# Side-chain swaps in a nanobody against ThiS

The target is the sulfur carrier protein ThiS from Pseudomonadota.

Target sequence: MLIYVNGHTRTVPADCSVESLLQELGMAGQRVAVEVNQTVVPRGEHGRTRLEPDDRVEVIRAIGGG

Starting nanobody, numbered sequentially along the chain: QVQLVESGGGSAQPGGSLRLSCAVSGSTSSIPRMGWFRQAPGKQRELVARIDRSGDGPNYADSVKGRFTISRDNGWNTVYLQSNSLKPEDSAVYYCNVSRVIDPTDGIERYWGQGTQVTVSS

This is the structural model for those sequences.
């Protein structure tokens, strides 16, 4: 299925979770901010948050002591 | 707070160049991402170029690759867009953008400049 990650299209497996996406992006285990369609997805929700076609995902690694 | 001031916009001939600048003031230590977006009349705002403090090299929209170069000063207080080989389709309002992350559970704080007009005409 096709989604948008940081403004660019990306093909991911069906039933892809936010956690699985982070693993594909090489960000597993890092401090990251995640928003799906402008809604925050806290770290405890990554594994159970499923992505849908055309979802807009913003992922950014925190820096500077946050 | 974070404040953004764009400069360097204006008119250019096809094939010309403009250098856009964005001065970032306020607390910048928590800003992992800076970039430029643009919006032409009747179109959606689109990413032009992005630079991440902790990631790989810059990312560009396909329409500007090889013509535009994003850069920043060592202190991450200014982000630049060198826009070469300008075409009429590059005409748009260009917006500087930064993403600030203090606490990832609070999401992404986004700051936008007021925009600077770039007009490329024959």
């Amino acid at each position: 299925m096709l989604i948008y990650v940081n403004g660019h299209t990306r093909t991911v497996p069906a039933d892809c979770s936010v956690e699985s996406l982070l693993q594909e992006l090489g960000m597993a285990g890092q401090r990251v901010a995640v928003e799906v369609n402008q809604t925050v997805v806290p770290r405890g929700e990554h594994g159970r948050t499923r992505l849908e076609p055309d979802d807009r995902v913003e992922v950014i690694r925190a820096i500077g002591g946050g | 707070q974070v404040q953004l001031v764009e400069s360097g916009g204006g008119s250019a001939q096809p094939g010309g160049s403009l250098r856009l600048s964005c001065a970032v003031s306020g607390s910048t230590s928590s800003i992992p991402r800076m970039g430029w977006f643009r919006q032409a009349p009747g179109k959606q705002r689109e990413l032009v170029a992005r630079i991440d403090r902790s990631g790989d090299g810059p990312n560009y929209a396909d329409s500007v690759k090889g013509r535009f170069t994003i850069s920043r000063d060592n202190g991450w207080n200014t982000v630049y867009l060198q826009s070469n080989s300008l075409k009429p389709e590059d005409s748009a309002v260009y917006y500087c953008n930064v993403s600030r992350v203090i606490d990832p559970t609070d999401g992404i704080e986004r700051y936008w400049g007021q925009g600077t007009q770039v007009t490329v005409s024959s």

Every structure and outcome here is a computed prediction, with no affinity measurement behind it.

1. Problem: What do D52H in the binder's CDR2 and D103V and R110Y in CDR3 do to the starting design? Solution: The variant ranks better and becomes the template, the design on which further swaps are made. Asp52 has no steady partner, whereas His52 rests against target Asn6 and hydrogen-bonds to Glu58, plausibly relieving repulsion between two acids. Tyr110 trades arginine's salt bridge to target Glu35 for a hydrogen bond and packing, while position 103 stays peripheral. The pose also shifts: binder Arg33 loses its hydrogen bonds to target Asn6 and Val59 but gains a salt bridge to Glu35. No single swap can take the credit.

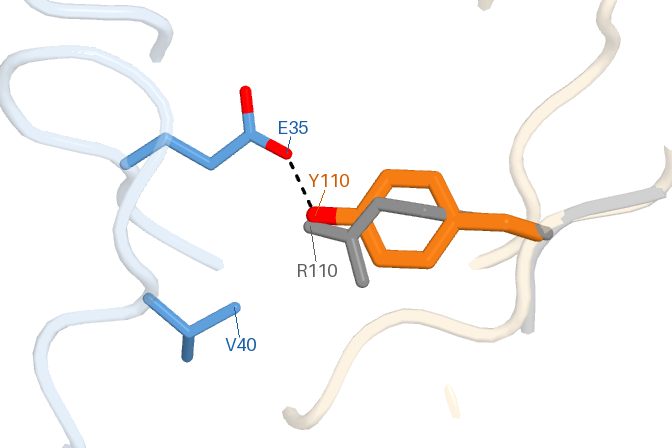
R110Y near target Glu35 and Val40, with the old binder laid onto the new pose, the old side chain gray, the new one orange and target residues blue. Each close-up shows one of several predicted models, with close polar atoms joined by dashes; a bond that most other predictions lack is treated as absent in the text.

2. Problem: How does the template respond to S54A in CDR2 and P104R in CDR3? Solution: Its rank is essentially unchanged, and neither swap is kept. Binder position 54 has no steady contact as serine or alanine. Pro104 makes a backbone hydrogen bond to target Arg31, while Arg104 only brushes Arg31 and Arg43, which suggests that this bond is dispensable.

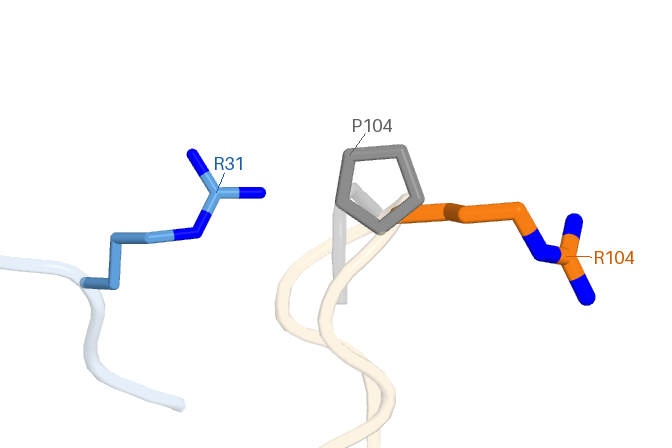
The binder's P104R swap beside target Arg31.

3. Problem: What follows from V101H and I108T, both in CDR3? Solution: The variant scores far below the template. Binder Val101 and Ile108 share a largely nonpolar patch around target Ala33 and Ile60, with Val101 also reaching Ala62 and Ile108 reaching Val40. The variant cannot be placed reliably, so its contacts are unknown. A bulkier, polar histidine and a smaller, polar threonine probably suit this patch poorly, though their effects cannot be separated.

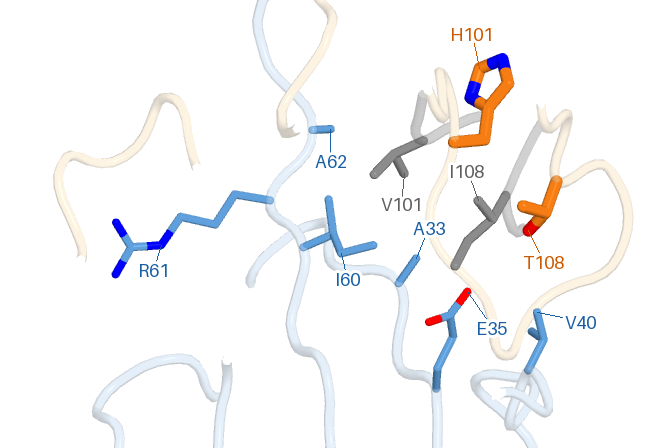
V101H and I108T laid onto the template's pose, near target Ala33, Val40, Ile60 and Ala62.

4. Problem: Suppose the binder takes R50G and D56K in CDR2, with P104A in CDR3; how does it fare? Solution: It ranks far worse, and no dependable complex emerges. In the template, Arg50 forms a salt bridge with target Glu58, Asp56 hydrogen-bonds to target Asn6, and the Pro104 backbone bonds to target Arg31. Glycine cannot make the bridge and lysine reverses the charge at 56, so either could contribute.

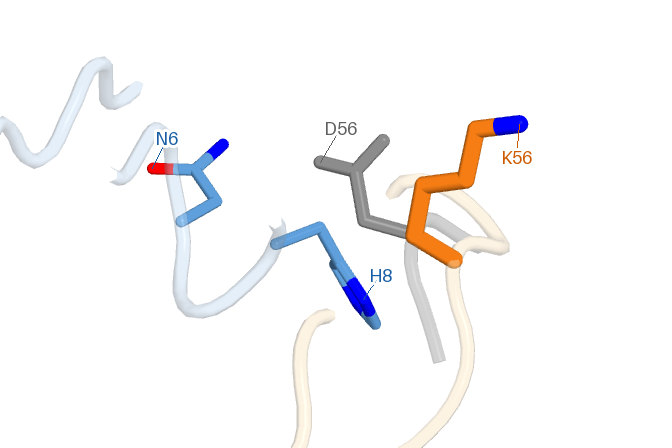
D56K laid onto the template's pose, beside target Asn6 and His8.

5. Problem: What about S30I and R33N in CDR1, together with R50L in CDR2? Solution: These swaps are expected to reduce affinity sharply. The template's Ser30 lies against target Ile63, its Arg33 pairs with target Glu35 and Glu58, and its Arg50 also pairs with Glu58. The variant's placement is uncertain, but removing both positive charges from these acidic strand residues is a likely cost.

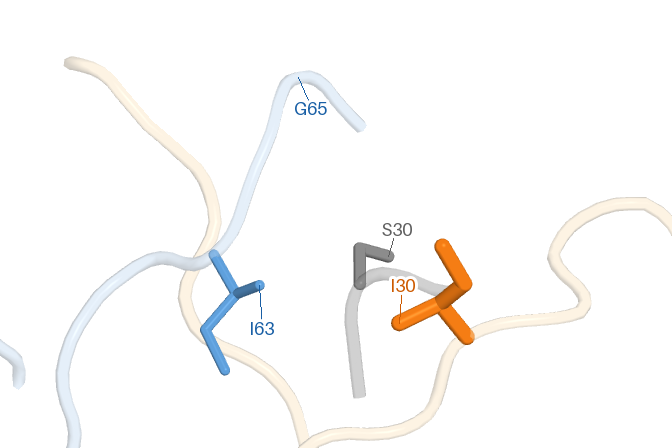
S30I laid onto the template's pose, near target Ile63 and Gly65.

6. Problem: Where does the binder stand with P104R and D106G in CDR3? Solution: It scores above the template and replaces it. Asp106 forms salt bridges with target Arg31 and Arg43, whereas Gly106 merely skims the target from Val32 to Val34 and at Val40, Val41 and Arg43. Arg104 gives up proline's backbone bond to Arg31 and grazes Arg43. Meanwhile, binder Thr105 gains a backbone-to-backbone hydrogen bond with Arg43, binder Val103 settles against Arg31, and binder Asn59 bonds to target Glu58. Glycine may let the loop fit more closely. The neutral result with P104R in variant 2 points toward D106G, without isolating it.

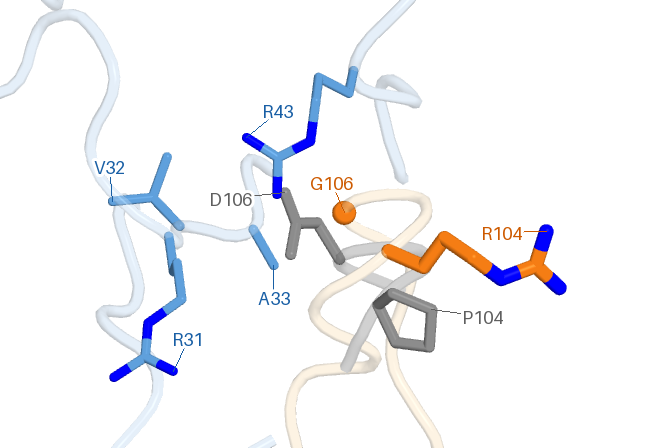
D106G and P104R with target Arg31, Val32, Ala33 and Arg43.

7. Problem: What does R33Y in CDR1 do alone? Solution: The variant ranks far worse than the template. Binder Arg33 bridges target Glu35 and Glu58 while lying against Ile60; with tyrosine, no trustworthy arrangement is found. A ring could offer packing but has no positive charge for the two glutamates, so arginine's charge and reach appear important.

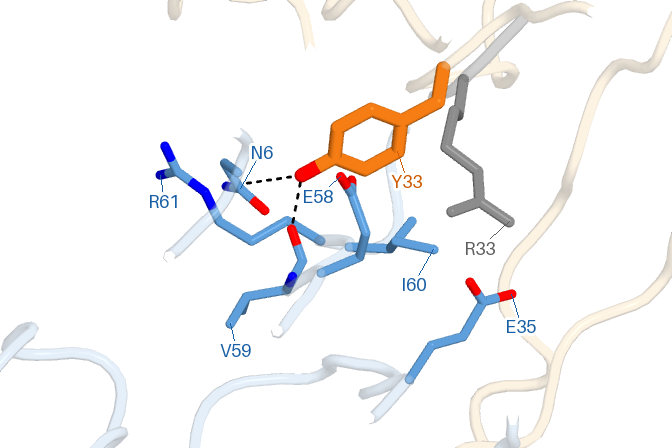
R33Y among target residues including Glu35, Glu58 and Ile60.

8. Problem: How do R33N in CDR1 and G106I and G107Q in CDR3 compare with the template? Solution: Together they score far below it, leaving the binding geometry unresolved. Asparagine cannot replace the salt bridges from binder Arg33 to target Glu35 and Glu58. Both binder glycines lightly touch target Ala33 and Val40, where larger residues might crowd the surface, although losing Arg33 could be explanation enough.

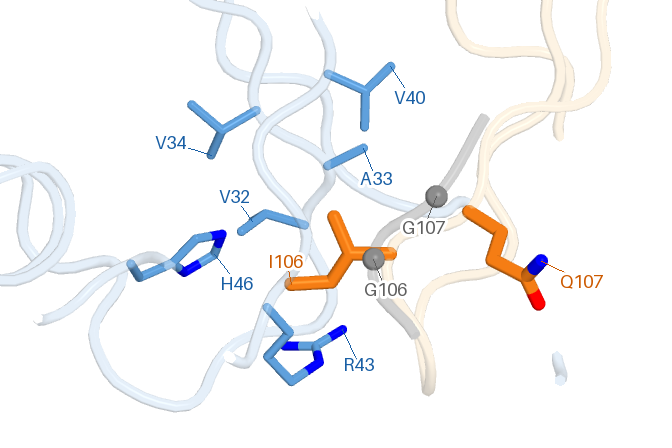
G106I and G107Q laid onto the template's pose, near target Val32, Ala33, Val34, Val40 and Arg43.

9. Problem: What is the effect of V103R in CDR3? Solution: This swap is expected to reduce affinity greatly. Binder Val103 nestles against target Arg31 and Gly66, and its backbone hydrogen-bonds to Arg43. The variant has no reliable pose to inspect, but a long, positive side chain beside two target arginines plausibly brings repulsion and crowding.

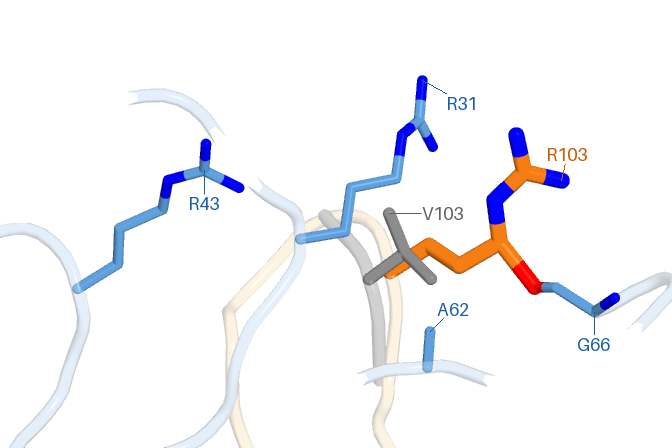
V103R with target Arg31, Arg43, Ala62 and Gly66.

10. Problem: What happens with P32A in CDR1? Solution: The variant ranks far better and becomes the template. Pro32 presses against target Ile60 and Ile63, while Ala32 only grazes them and Arg61. Binder His52 gains packing with target Ile60, and binder Ser54 with Arg61, although hydrogen bonds from binder Gly57 to target His8 and from binder Asn59 to Glu58 disappear. The smaller, less constrained alanine may let CDR2 settle against this target strand, so the benefit seems to arise away from the swapped residue.

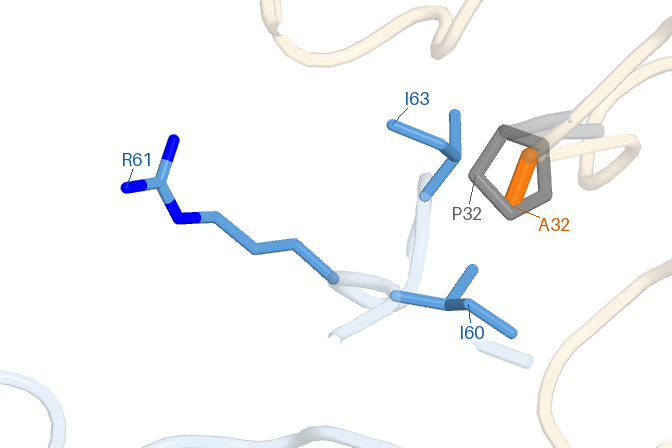
P32A beside target Ile60, Arg61 and Ile63.

11. Problem: How does the binder fare with R50K and S54E in CDR2 plus T105L in CDR3? Solution: It scores below the template. Lys50 retains the packing and salt bridge with target Glu58, and Leu105 retains the backbone bond to target Arg43. Position 54 moves from target Arg61 to Ile63. With so much preserved, the contacts do not clearly explain the decline.

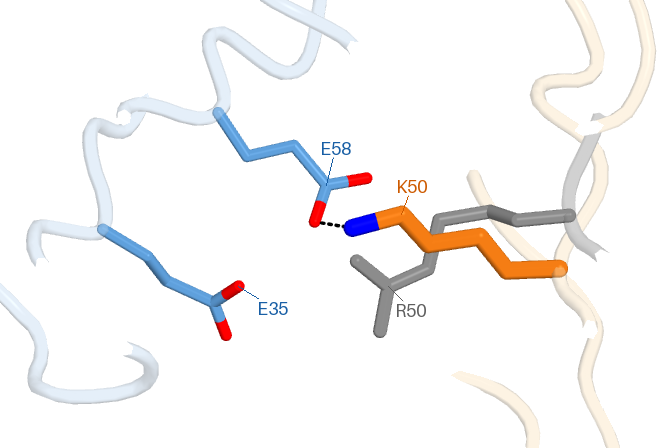
R50K near target Glu35 and Glu58.

12. Problem: What comes of one swap in each CDR, namely R33H, R50Y and V101G? Solution: The result ranks far worse, with no convincing placement on ThiS. Histidine and tyrosine are poor substitutes for the arginines that pair with target Glu35 and Glu58. Glycine also removes the side chain covering target Ala33, Ile60 and Ala62. Both charge pairing and nonpolar packing probably suffer.

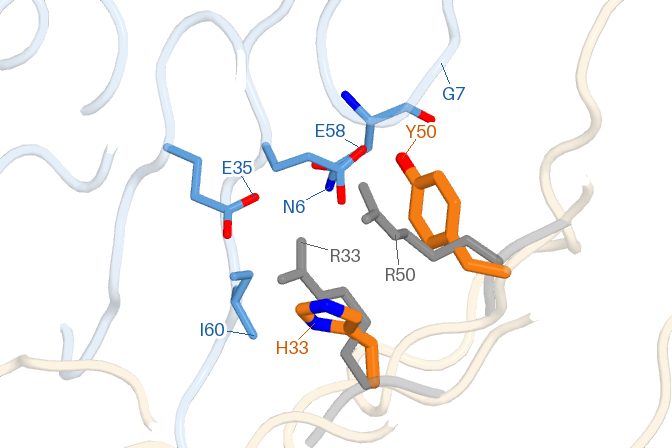
R33H and R50Y laid onto the template's pose, near target Asn6, Glu35, Glu58 and Ile60.

13. Problem: Where do S54A and G57W, both in CDR2, leave the design? Solution: It scores about level with the template, which is retained. Ala54 rests against target Arg61 just as serine does, suggesting that the hydroxyl adds little. Gly57 has no steady partner, and Trp57, for all its size, only brushes target His8.

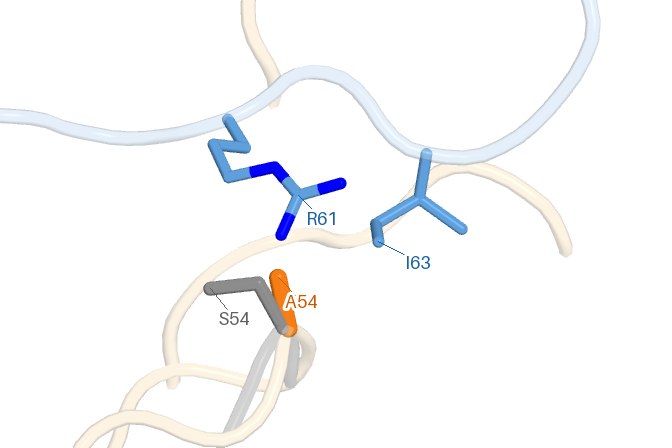
S54A beside target Arg61 and Ile63.

14. Problem: And what does G57W do by itself? Solution: This variant scores far below the template and cannot be positioned with confidence. Binder Gly57 has no steady contact to lose, and the same tryptophan is tolerated alongside S54A, so a simple lack of room does not fit both results. The contacts leave the difference unexplained.

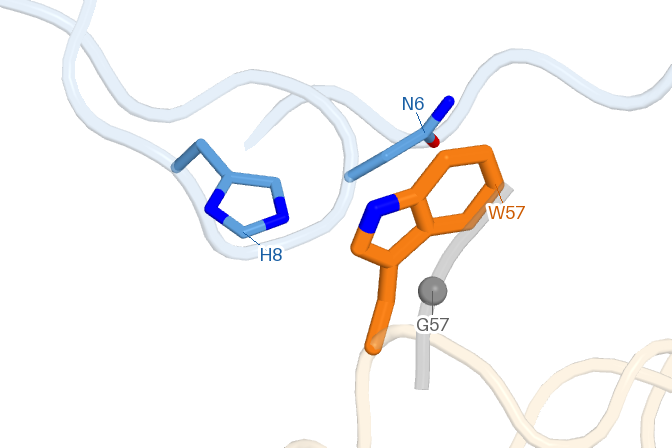
G57W near target Asn6 and His8.

15. Problem: What results from I31D in CDR1, D56K in CDR2 and G106S in CDR3? Solution: The combination is expected to reduce affinity substantially, and its contacts are undetermined. In the template, Ile31 grazes target Ile63, Asp56 hydrogen-bonds to target Asn6, and Gly106 skims target residues including Val32 and Arg43. A charge beside a nonpolar residue, a lost hydrogen bond or a crowded loop could each be responsible.

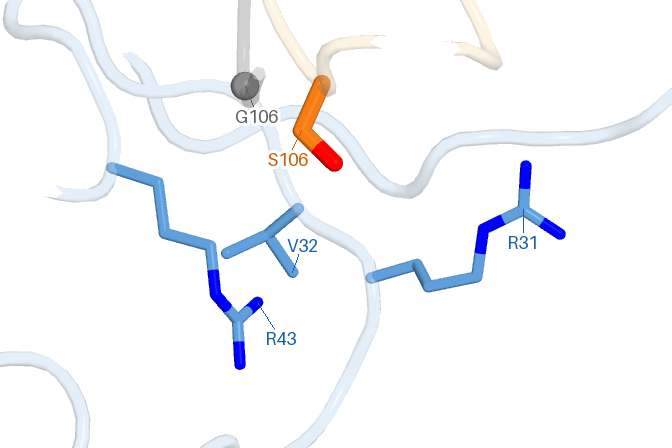
G106S with target Arg31, Val32 and Arg43.

16. Problem: How does the design respond to V101T, R104G and I108G in CDR3? Solution: It ranks far worse and yields no credible complex. Threonine brings a hydroxyl to where Val101 meets target Ala33, Ile60 and Ala62, while Gly108 lacks the side chain that covers target Ala33, Glu35, Val40 and Ile60. Binder Arg104 bonds to target Arg43 through its backbone, which glycine could in principle still do. As in variant 3, disturbed nonpolar packing is a reasonable inference.

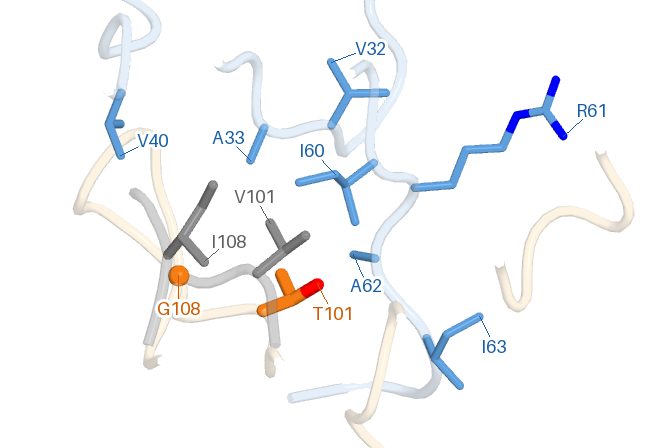
I108G and V101T laid onto the template's pose, near target Ala33, Val40, Ile60 and Ala62.

17. Problem: What do R50K in CDR2 and T105S in CDR3 do together? Solution: The variant ranks worse than the template. Lys50 still pairs with target Glu58 and Ser105 keeps the backbone bond to target Arg43. Elsewhere, however, binder Arg33 loses its packing against target Ile60, and binder Arg104 its backbone bond to Arg43. Variant 11 shares R50K, hinting that arginine's broader charged group fits better, but both variants also replace Thr105.

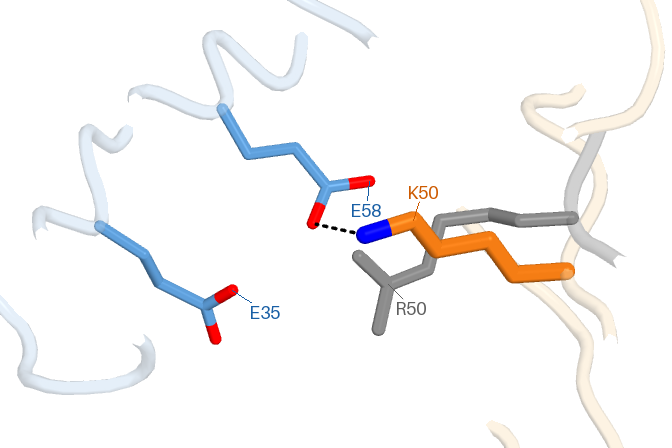
The binder's R50K swap beside target Glu35 and Glu58.

The best design overall is variant 10, which carries P32A, D52H, D103V, P104R, D106G and R110Y. It ranks far better than the starting nanobody, and its predicted interface is moderately confident.

Final sequence: QVQLVESGGGSAQPGGSLRLSCAVSGSTSSIARMGWFRQAPGKQRELVARIHRSGDGPNYADSVKGRFTISRDNGWNTVYLQSNSLKPEDSAVYYCNVSRVIVRTGGIEYYWGQGTQVTVSS

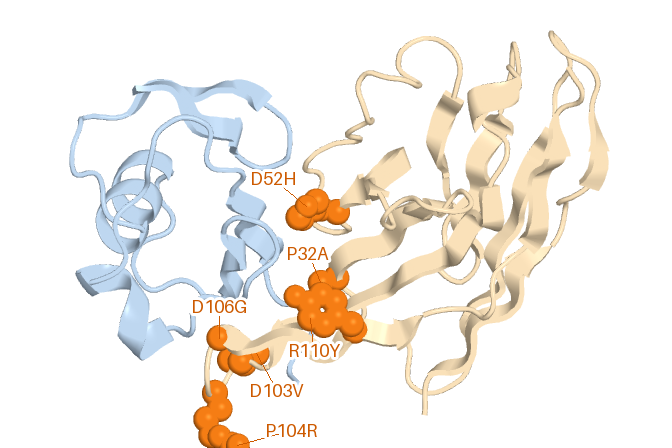
The whole final complex, with ThiS pale blue, the binder pale orange and side chains that differ from the start as orange spheres.

What does ThiS want from a binder? The predictions favor positive and hydrogen-bonding side chains facing target Glu35 and Glu58. Binder Arg33 reaches both and has the clearest support, with Arg50 and His52 joining it at Glu58 and Tyr110 at Glu35. Nearby, they favor branched nonpolar residues, binder Val101 and Ile108, over target Ala33 and Ile60, while binder Asp56 supplies a hydrogen bond to target Asn6.

They also favor small residues that may help the loops settle: alanine at binder position 32 and, less certainly, glycine at 106, with the backbone of binder residues 103 to 105 engaging target Arg43. They argue against replacing binder Arg33 or putting arginine at 103, and tryptophan at 57 is a risk with no predicted gain. On the evidence of combined swaps only, they also disfavor polar residues or glycine at 101 and 108, lysine at 56, and replacement of Arg50 or Thr105, even by a close chemical relative.